Reviewing a minibinder for an ArsR-type helix-turn-helix protein

A methionine near the start of a helix is the most distinctive residue of this site, a flexible, nonpolar side chain among largely polar neighbors. It belongs to the target, an HTH arsR-type domain-containing protein from Pseudomonadota, and the binder is an 87-residue miniprotein. Every structure here is computed, and every gain, loss or tie is an estimate, not a measurement.

Target sequence: MTPTPPPPSCDALPQLPDAVLEQVADHFRVLGEPTRLQILQWLGAGERNVGELAQLCGCSMANVSRHLALLTRHGLVLREMRGQNAYYRRADGSVDVLCDRVCDHIGRHFERRRAGSAPSGNTGS

Starting binder: SREELKRRFRSGKRAQREVVRRSGLDPREVRRAYEEAAAEYGEPGAYREGDLDEEVDLDGLDEDDLRQVNAELERAIRRLERVARAR

Folding the sequences together gives this model.
């Protein structure tokens, strides 16, 4: 048998050390909360403080503050003090790339299910 | 003052933990009490397992916001006590 191919890039999950796998898993756990995704969406339109996000998301201020602390700790948002208020913004566009990939996958999954189920009324319309 | 409000919040969190400890409420019961408190206040919040483990960033809240989170905490404690009594 030929030797194994060159190692995949350092982002290949099967070959990552356990500590790195835990960090990767924890990062996905942080993104796996609808309220935190909603916060990130609102921050895409500009900087906001806790009170604004609480109103926009329909969540308690304490809940939003805790979500923001978690997002900040994982580098997904940046915190800046303005007087006595913390304002938050997205750190970069990496979340958008991940969410787009997941949405694309979800869309392809459901398209395969509809195609594989043989034509029903909707697939013929 | 902000410092007084921060101390009040930290004291309230200790009281909240005491209520949970005395009552024997499991995580689902605590979550339900929080959801009921949020709904009663008119702020239906999404609560997830572990949400109670994260700390509120008190240094990033002005006085009005600190009063708000203290009010939220007090309401949550009252709901927890009601749930605990119903057991």
């Amino acid at each position: 048998m030929t030797p194994t191919p060159p190692p995949p890039s350092c982002d290949a999950l099967p070959q990552l050390p356990d500590a790195v796998l835990e960090q990767v898993a924890d990062h996905f756990r942080v993104l796996g909360e609808p309220t935190r995704l909603q916060i990130l969406q609102w921050l895409g339109a500009g900087e906001r403080n806790v009170g604004e996000l609480a109103q926009l998301c329909g969540c308690s201020m304490a809940n939003v503050s805790r979500h923001l602390a978690l997002l900040t700790r994982h580098g997904l948002v940046l915190r800046e003090m303005r007087g006595q208020n913390a304002y938050y913004r997205r750190a970069d566009g990496s979340v958008d790339v991940l969410c787009d990939r997941v949405c694309d996958h979800i869309g392809r999954h459901f398209e395969r299910r509809r195609a594989g189920s043989a034509p029903s009324g909707n697939t013929g319309s | 003052s902000r410092e007084e409000l921060k101390r009040r919040f930290r004291s309230g969190k200790r009281a909240q933990r005491e209520v949970v400890r005395r009552s024997g409420l499991d995580p689902r019961e605590v979550r339900r009490a929080y959801e009921e408190a949020a709904a009663e206040y008119g702020e239906p919040g999404a609560y997830r397992e572990g949400d109670l483990d994260e700390e509120v960033d008190l240094d990033g809240l002005d006085e009005d916001d600190l009063r708000q989170v203290n009010a939220e905490l007090e309401r949550a404690i009252r709901r927890l006590e009601r749930v605990a009594r119903a057991r």

That methionine is target M61, and the binder's third helix lies against it. A long binder loop runs across target A62, N63, S65 and R66, then reaches the strand region around R79 to Y88. Edits always refer to the binder. Each candidate carries a pair of them and is compared with the current lead, initially the starting design.

The first candidate is P44I+E72Q. P44 grazes target G58 and C59, while E72 rests against target S60 and M61 and hydrogen-bonds to the backbone of M61 and A62. The pair is computed to be strongly unfavorable. No reliable pose emerges, so there are no new contacts to read. A carboxylate suits the exposed backbone NH groups at the start of a helix, and a neutral amide may serve less well, though losing the proline could also matter.

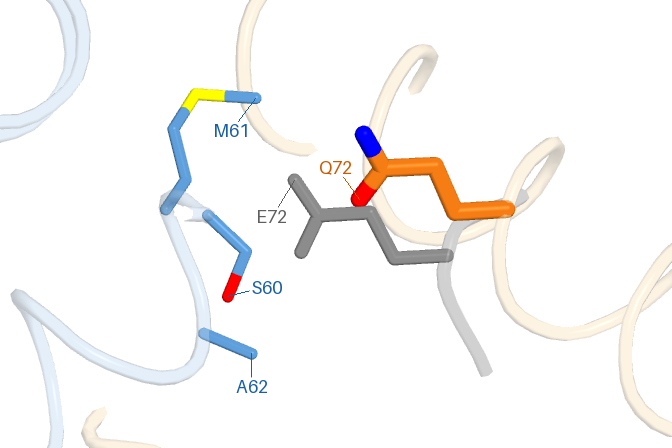
E72Q beside target S60, M61 and A62, with the old side chain in gray, the new one in orange and target residues in blue. These views use one predicted model apiece and draw its polar contacts as dashes; some don't hold up in repeat predictions, and the text doesn't count them.

R2S+E72R changes E72 again, along with an arginine that leans on target Q84. It is predicted to be severely damaging, and the binder again has no dependable placement. Arginine plausibly brings the wrong charge to that helix end, but the effect of shortening R2 cannot be separated out.

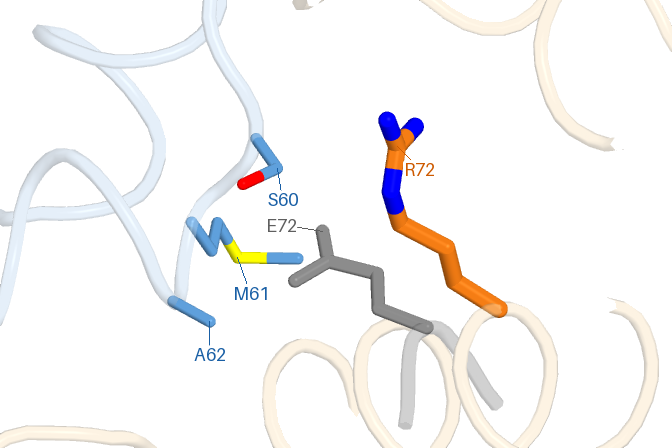
E72R with target S60, M61 and A62.

In F9Y+D65Q, F9 has no lasting target contact and D65 lies against target M61. The modelled interaction gets stronger, and this becomes the current lead. Y9 stays off the target, while Q65 keeps the M61 contact and adds a hydrogen bond to target N49. A longer, neutral side chain probably sits more comfortably beside methionine, although the edits are not tested apart. The gain comes despite binder E54 losing target L70 and R73, and binder R48 losing its packing against target E33.

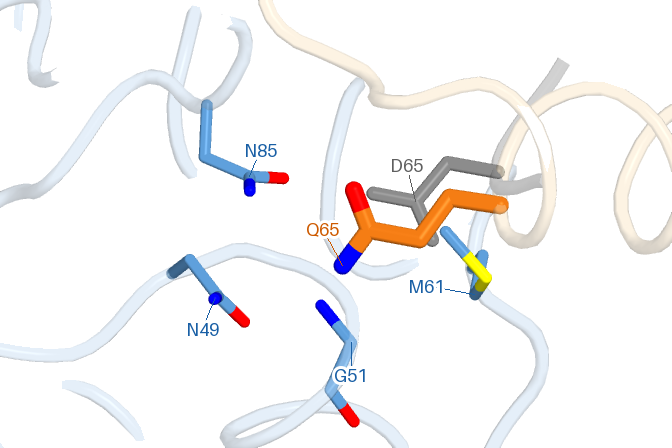
D65Q among target N49, G51, M61 and N85.

D59E+E72Q alters an aspartate that brushes target R79, M81 and Q84, and the glutamate bonded to the target backbone. The result is computed to be unfavorable. E59 remains peripheral, and Q72 only skims target S60, A62 and N63, without the hydrogen bonds. That loss is the likelier cause, and gains elsewhere, including a restored salt bridge from binder E54 to target R73, do not make up for it.

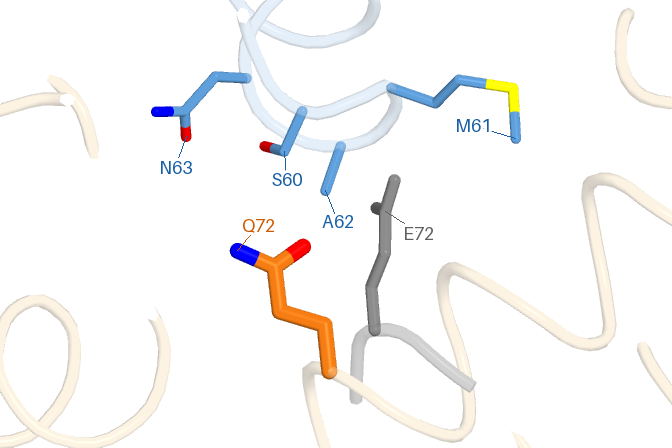
E72Q near target S60, M61, A62 and N63.

E55A+E72L replaces E55, which has no regular partner, and E72 at the target's helix end. The modelled interaction weakens. A55 just reaches target S65, L72 makes no lasting contact, and the pose shifts, breaking hydrogen bonds from binder G60 and D62 to target A86 and N85. Leucine cannot accept hydrogen bonds through its side chain, so an anchor has probably been lost.

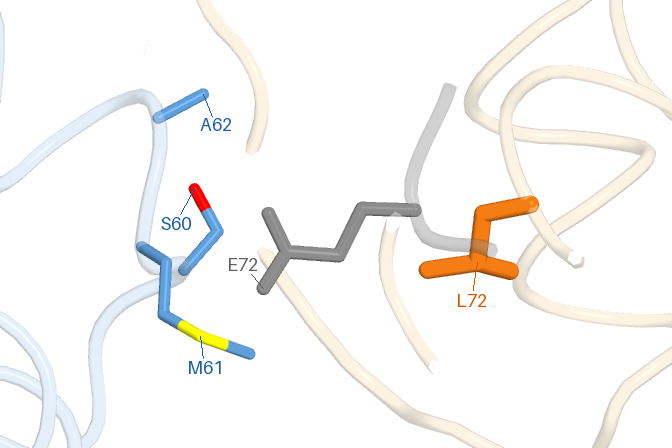
E72L with target S60, M61 and A62.

R2D+D57Q edits the arginine beside target Q84 and a well-connected aspartate. D57 forms a salt bridge with target R79, a hydrogen bond with Y88 and a backbone hydrogen bond with S65. The candidate is predicted to be damaging. D2 hydrogen-bonds to target Q84, and Q57 keeps the S65 bond but merely rests against R79. Losing the charge pair and the Y88 bond is a reasonable explanation.

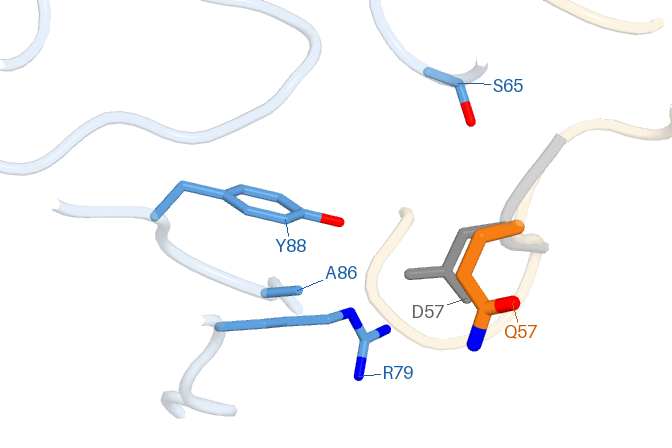
D57Q among target S65, R79, A86 and Y88.

E55A+D59L removes acids from the loop, where E55 is unpartnered and D59 grazes target R79, M81 and Q84. This is computed to be unfavorable. A55 and L59 make only glancing contacts, and binder E72 loses its packing against target M61. The contacts offer no clear explanation, though an acid near target R79 may help from a distance.

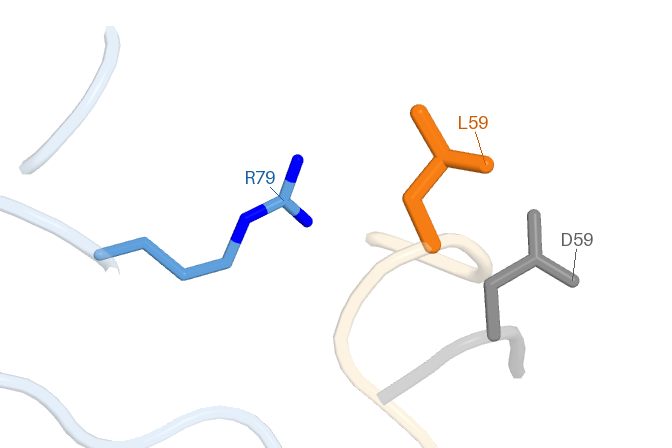
D59L next to target R79.

L61A+Q68E changes a leucine nestled against target V50 and M61 and a glutamine that also touches M61. The modelled interaction gets weaker. A61 scarcely reaches the methionine, E68 loses it, and the binder shifts, giving up hydrogen bonds to target N85 and A86. This nonpolar patch seems to need more cover than a smaller side chain and an added charge provide.

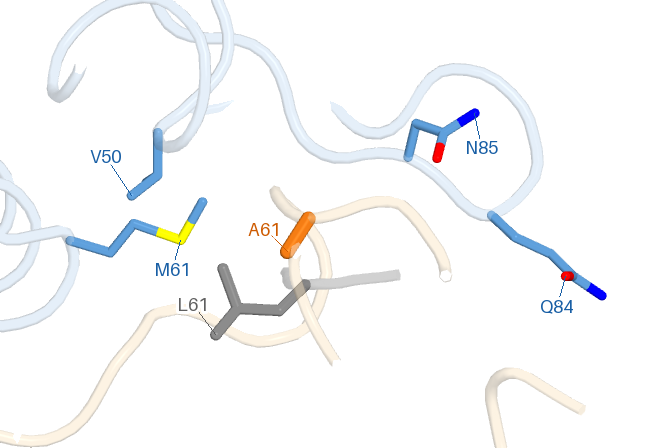
L61A with target V50, M61, Q84 and N85.

In V69I+E72P, both original residues touch target M61, with E72 also bonding to the backbone there. The pair is predicted to be damaging. I69 only brushes target M61 and A62, and P72 has no persistent contact. Proline removes the carboxylate and may distort the binder's helix, so the isoleucine's own effect is unclear.

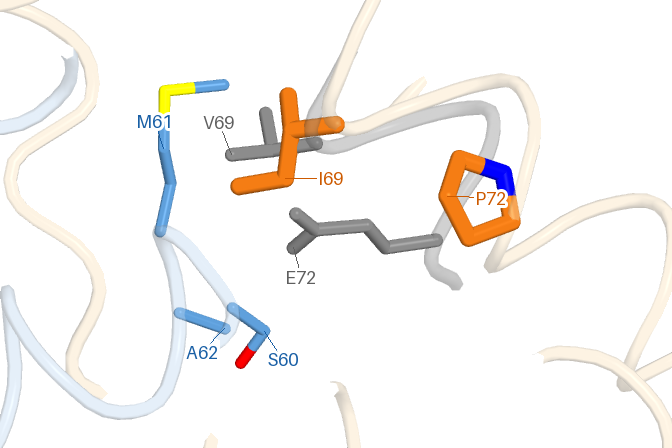
V69I and E72P opposite target S60, M61 and A62.

D51E+Q68N lengthens a residue that grazes target S60 and shortens one lying against target M61. The modelled interaction becomes much weaker. E51 lightly touches target A62, N68 loses contact, and the pose moves, again at the cost of bonds to target N85 and A86. Both replacements of Q68 coincide with this movement, suggesting that its reach to M61 helps seat the binder.

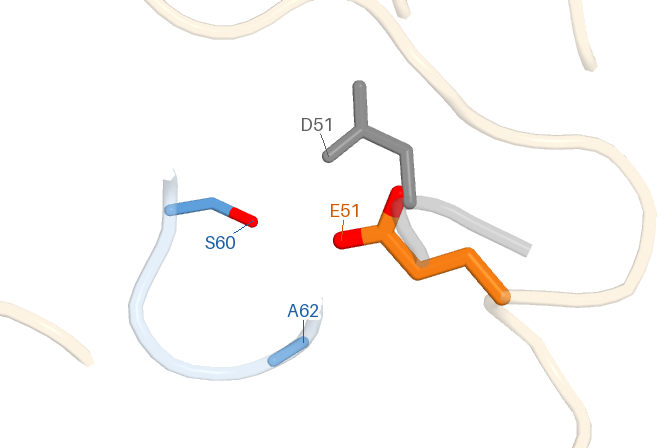
D51E near target S60 and A62.

S23A+E54L edits residues that have no consistent target contact in the current lead. It is predicted to be advantageous and is carried forward. A23 remains away from the target, but L54 settles against target R66 and L70, with a backbone hydrogen bond to R66. Binder P44 and Y47 also gain contacts around target G58 and S60. Leucine likely suits the surface formed by L70 and the arginine's hydrocarbon stem, while alanine may help by stabilizing the binder's first helix.

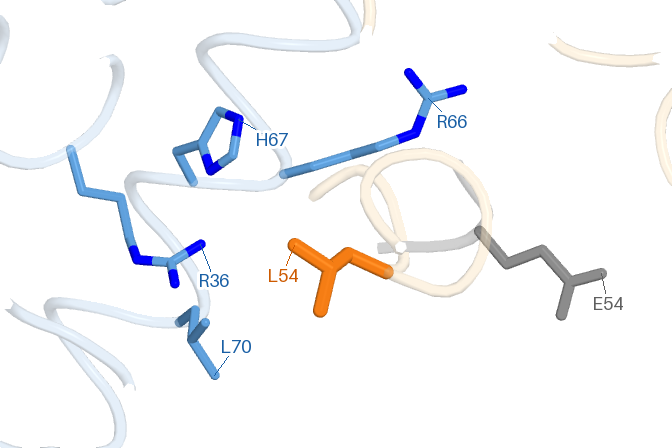
E54L with target R36, R66, H67 and L70, the old binder overlaid on the new pose.

D57A+V69I takes on the aspartate linked to target S65, R79 and Y88 and the valine against target M61 and A62. It is computed to be highly unfavorable, and no trustworthy pose remains. V69I appeared earlier without such a collapse, which casts more suspicion on D57A. Like glutamine, alanine cannot pair its charge with R79.

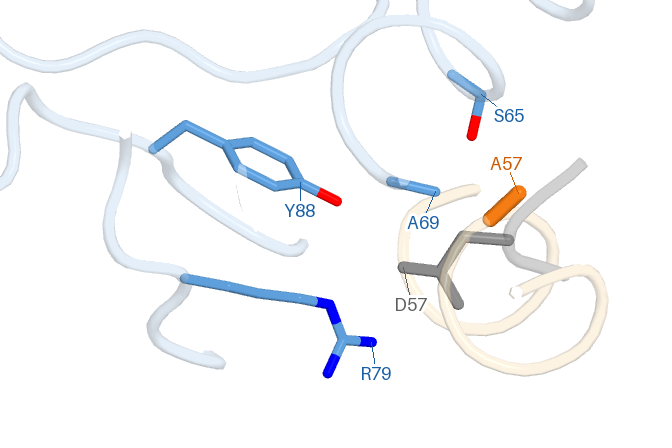
D57A facing target S65, A69, R79 and Y88.

L54V+D62G shrinks the leucine on target R66 and L70 and an aspartate that holds target Q84 and N85. The modelled interaction weakens sharply. V54 only grazes R66, and binder P44 and Y47 lose their hydrogen bonds to target S60. G62 still bonds to Q84 and N85 through its backbone, but no longer packs against Q84. Valine seems too short for its patch, and glycine may also loosen the loop.

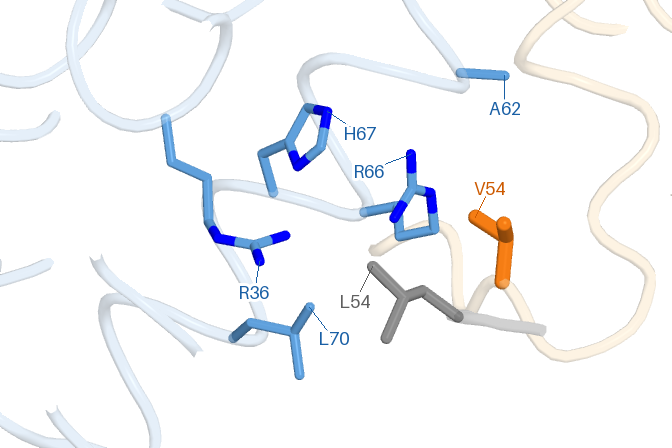
L54V among target R36, A62, R66, H67 and L70.

K13L+E36D changes a lysine close to the similarly charged target R66 and a glutamate with no regular target contact. The pair is computed to be favorable and becomes the current lead. Neither new residue makes a lasting contact with the target. Relief of charge repulsion is the simplest inference, although an effect of either edit on the binder's fold is possible.

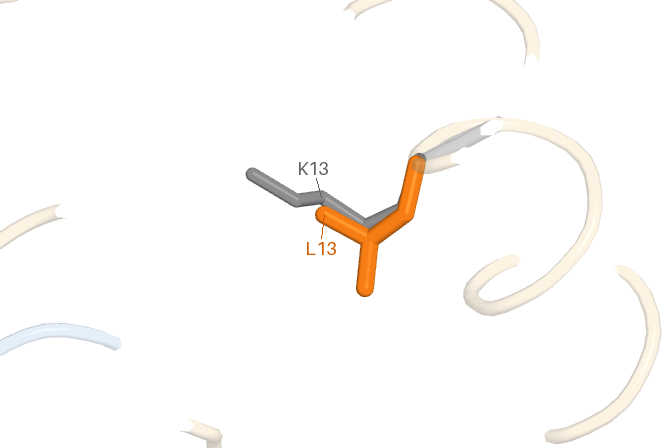
K13L, with no target residue near enough to be drawn.

L54V+Q65D edits the leucine against target R66 and L70 and the glutamine that now touches target M61 and hydrogen-bonds to N85. The predicted damage is large, with no reliable pose. Both side chains get shorter, and a charge returns beside the methionine. The result fits a preference for L54 and Q65 without showing which matters more.

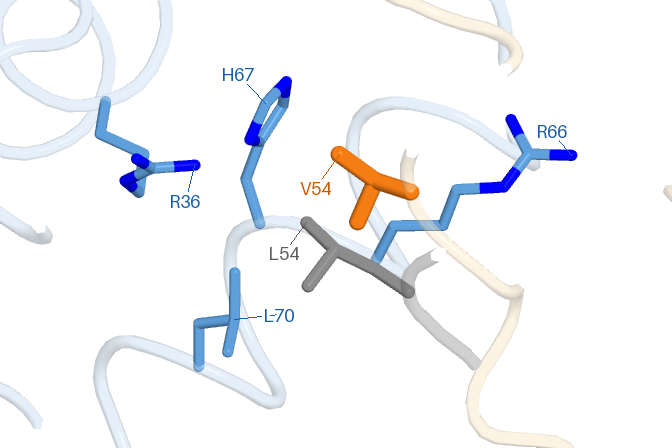
L54V with target R36, R66, H67 and L70.

A46L+E55Q involves lightly engaged residues, A46 near target N63 and E55 near target S65, R66 and A69. It is computed to be strongly unfavorable. Both replacements stay marginal, but the loop's contacts change: binder E43 engages target C59 and S60, while P44 and Y47 lose their hold in that area. Leucine's bulk may displace the loop, and removing an acid near target R66 could add to the cost.

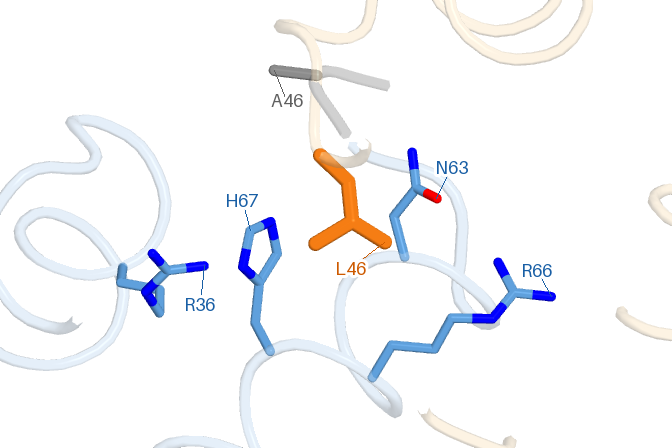
A46L with target R36, N63, R66 and H67, the old binder overlaid on the new pose.

In R48K+Q65L, R48 starts with a salt bridge to target E33 and packing against P34, and Q65 touches target M61 and bonds to N85. The modelled interaction gets far weaker. K48 hardly reaches E33. L65 meets target V50 and M61 but cannot keep the hydrogen bond, and binder D62 and V69 lose contacts with target N85 and M61, respectively. Apparently neither retained charge nor added nonpolar contact is enough to offset these losses.

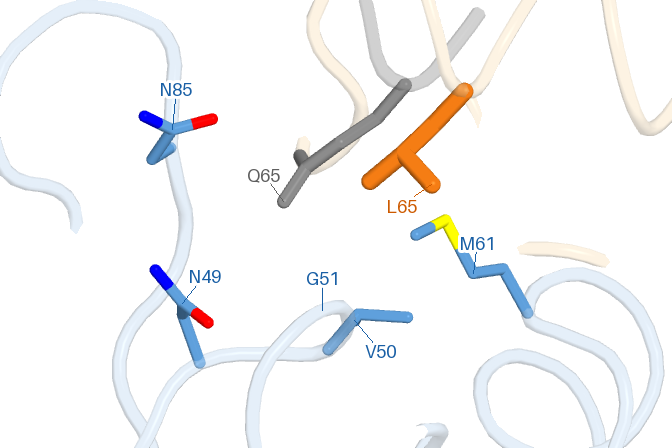
Q65L among target N49, V50, G51, M61 and N85.

P44L+R48Y replaces the proline now resting on target G58 and C59 and the arginine at target E33 and P34. It is predicted to be very damaging. Neither new side chain holds a contact, the pose shifts, and binder Y47 loses target S60 and N63. This stretch probably depends on the proline's rigidity, the arginine's salt bridge, or both.

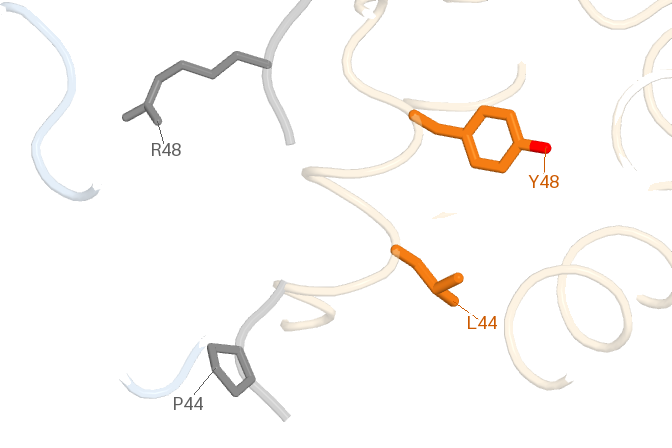
P44L and R48Y, with the old binder overlaid on the new pose and no target residue close enough to be drawn.

The best design overall carries F9Y+K13L+S23A+E36D+E54L+D65Q. Its predicted interaction is much stronger than the starting design's, and its interface is modelled with confidence.

Final binder: SREELKRRYRSGLRAQREVVRRAGLDPREVRRAYEDAAAEYGEPGAYREGDLDLEVDLDGLDEDQLRQVNAELERAIRRLERVARAR

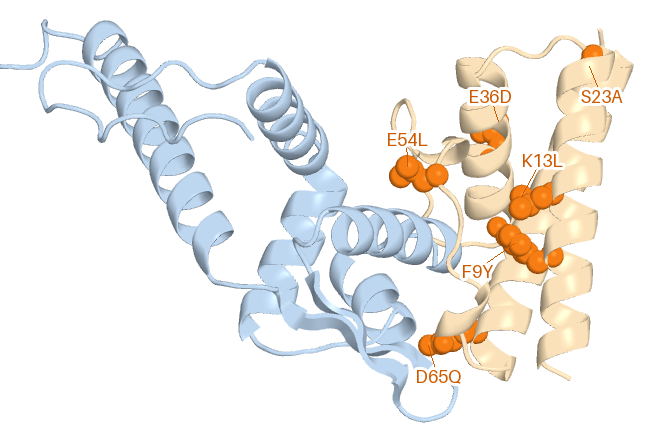
The whole final complex, with the target in pale blue, the binder in pale orange and side chains that differ from the start as orange spheres.

Because edits come in pairs, the preferences at individual positions are inferences. Around target M61, the predictions favor nonpolar cover from binder L61 and V69, flanked by glutamines at 65 and 68, with Q65 also able to hydrogen-bond. They favor glutamate at binder 72 for the backbone of target M61 and A62, since every candidate replacing it fares worse. Along the binder loop, they favor aspartate at 57 for target R79 and Y88, leucine at 54 for target R66 and L70, arginine at 48 for target E33, and proline at 44 against target G58 and C59. The hydrogen bonds from binder G60 and D62 to target Q84, N85 and A86 also appear worth preserving. The predictions argue against a positive charge near target R66, extra bulk at binder 46, shorter side chains at 54, 61 or 68, and trading an established hydrogen bond or salt bridge for nonpolar surface.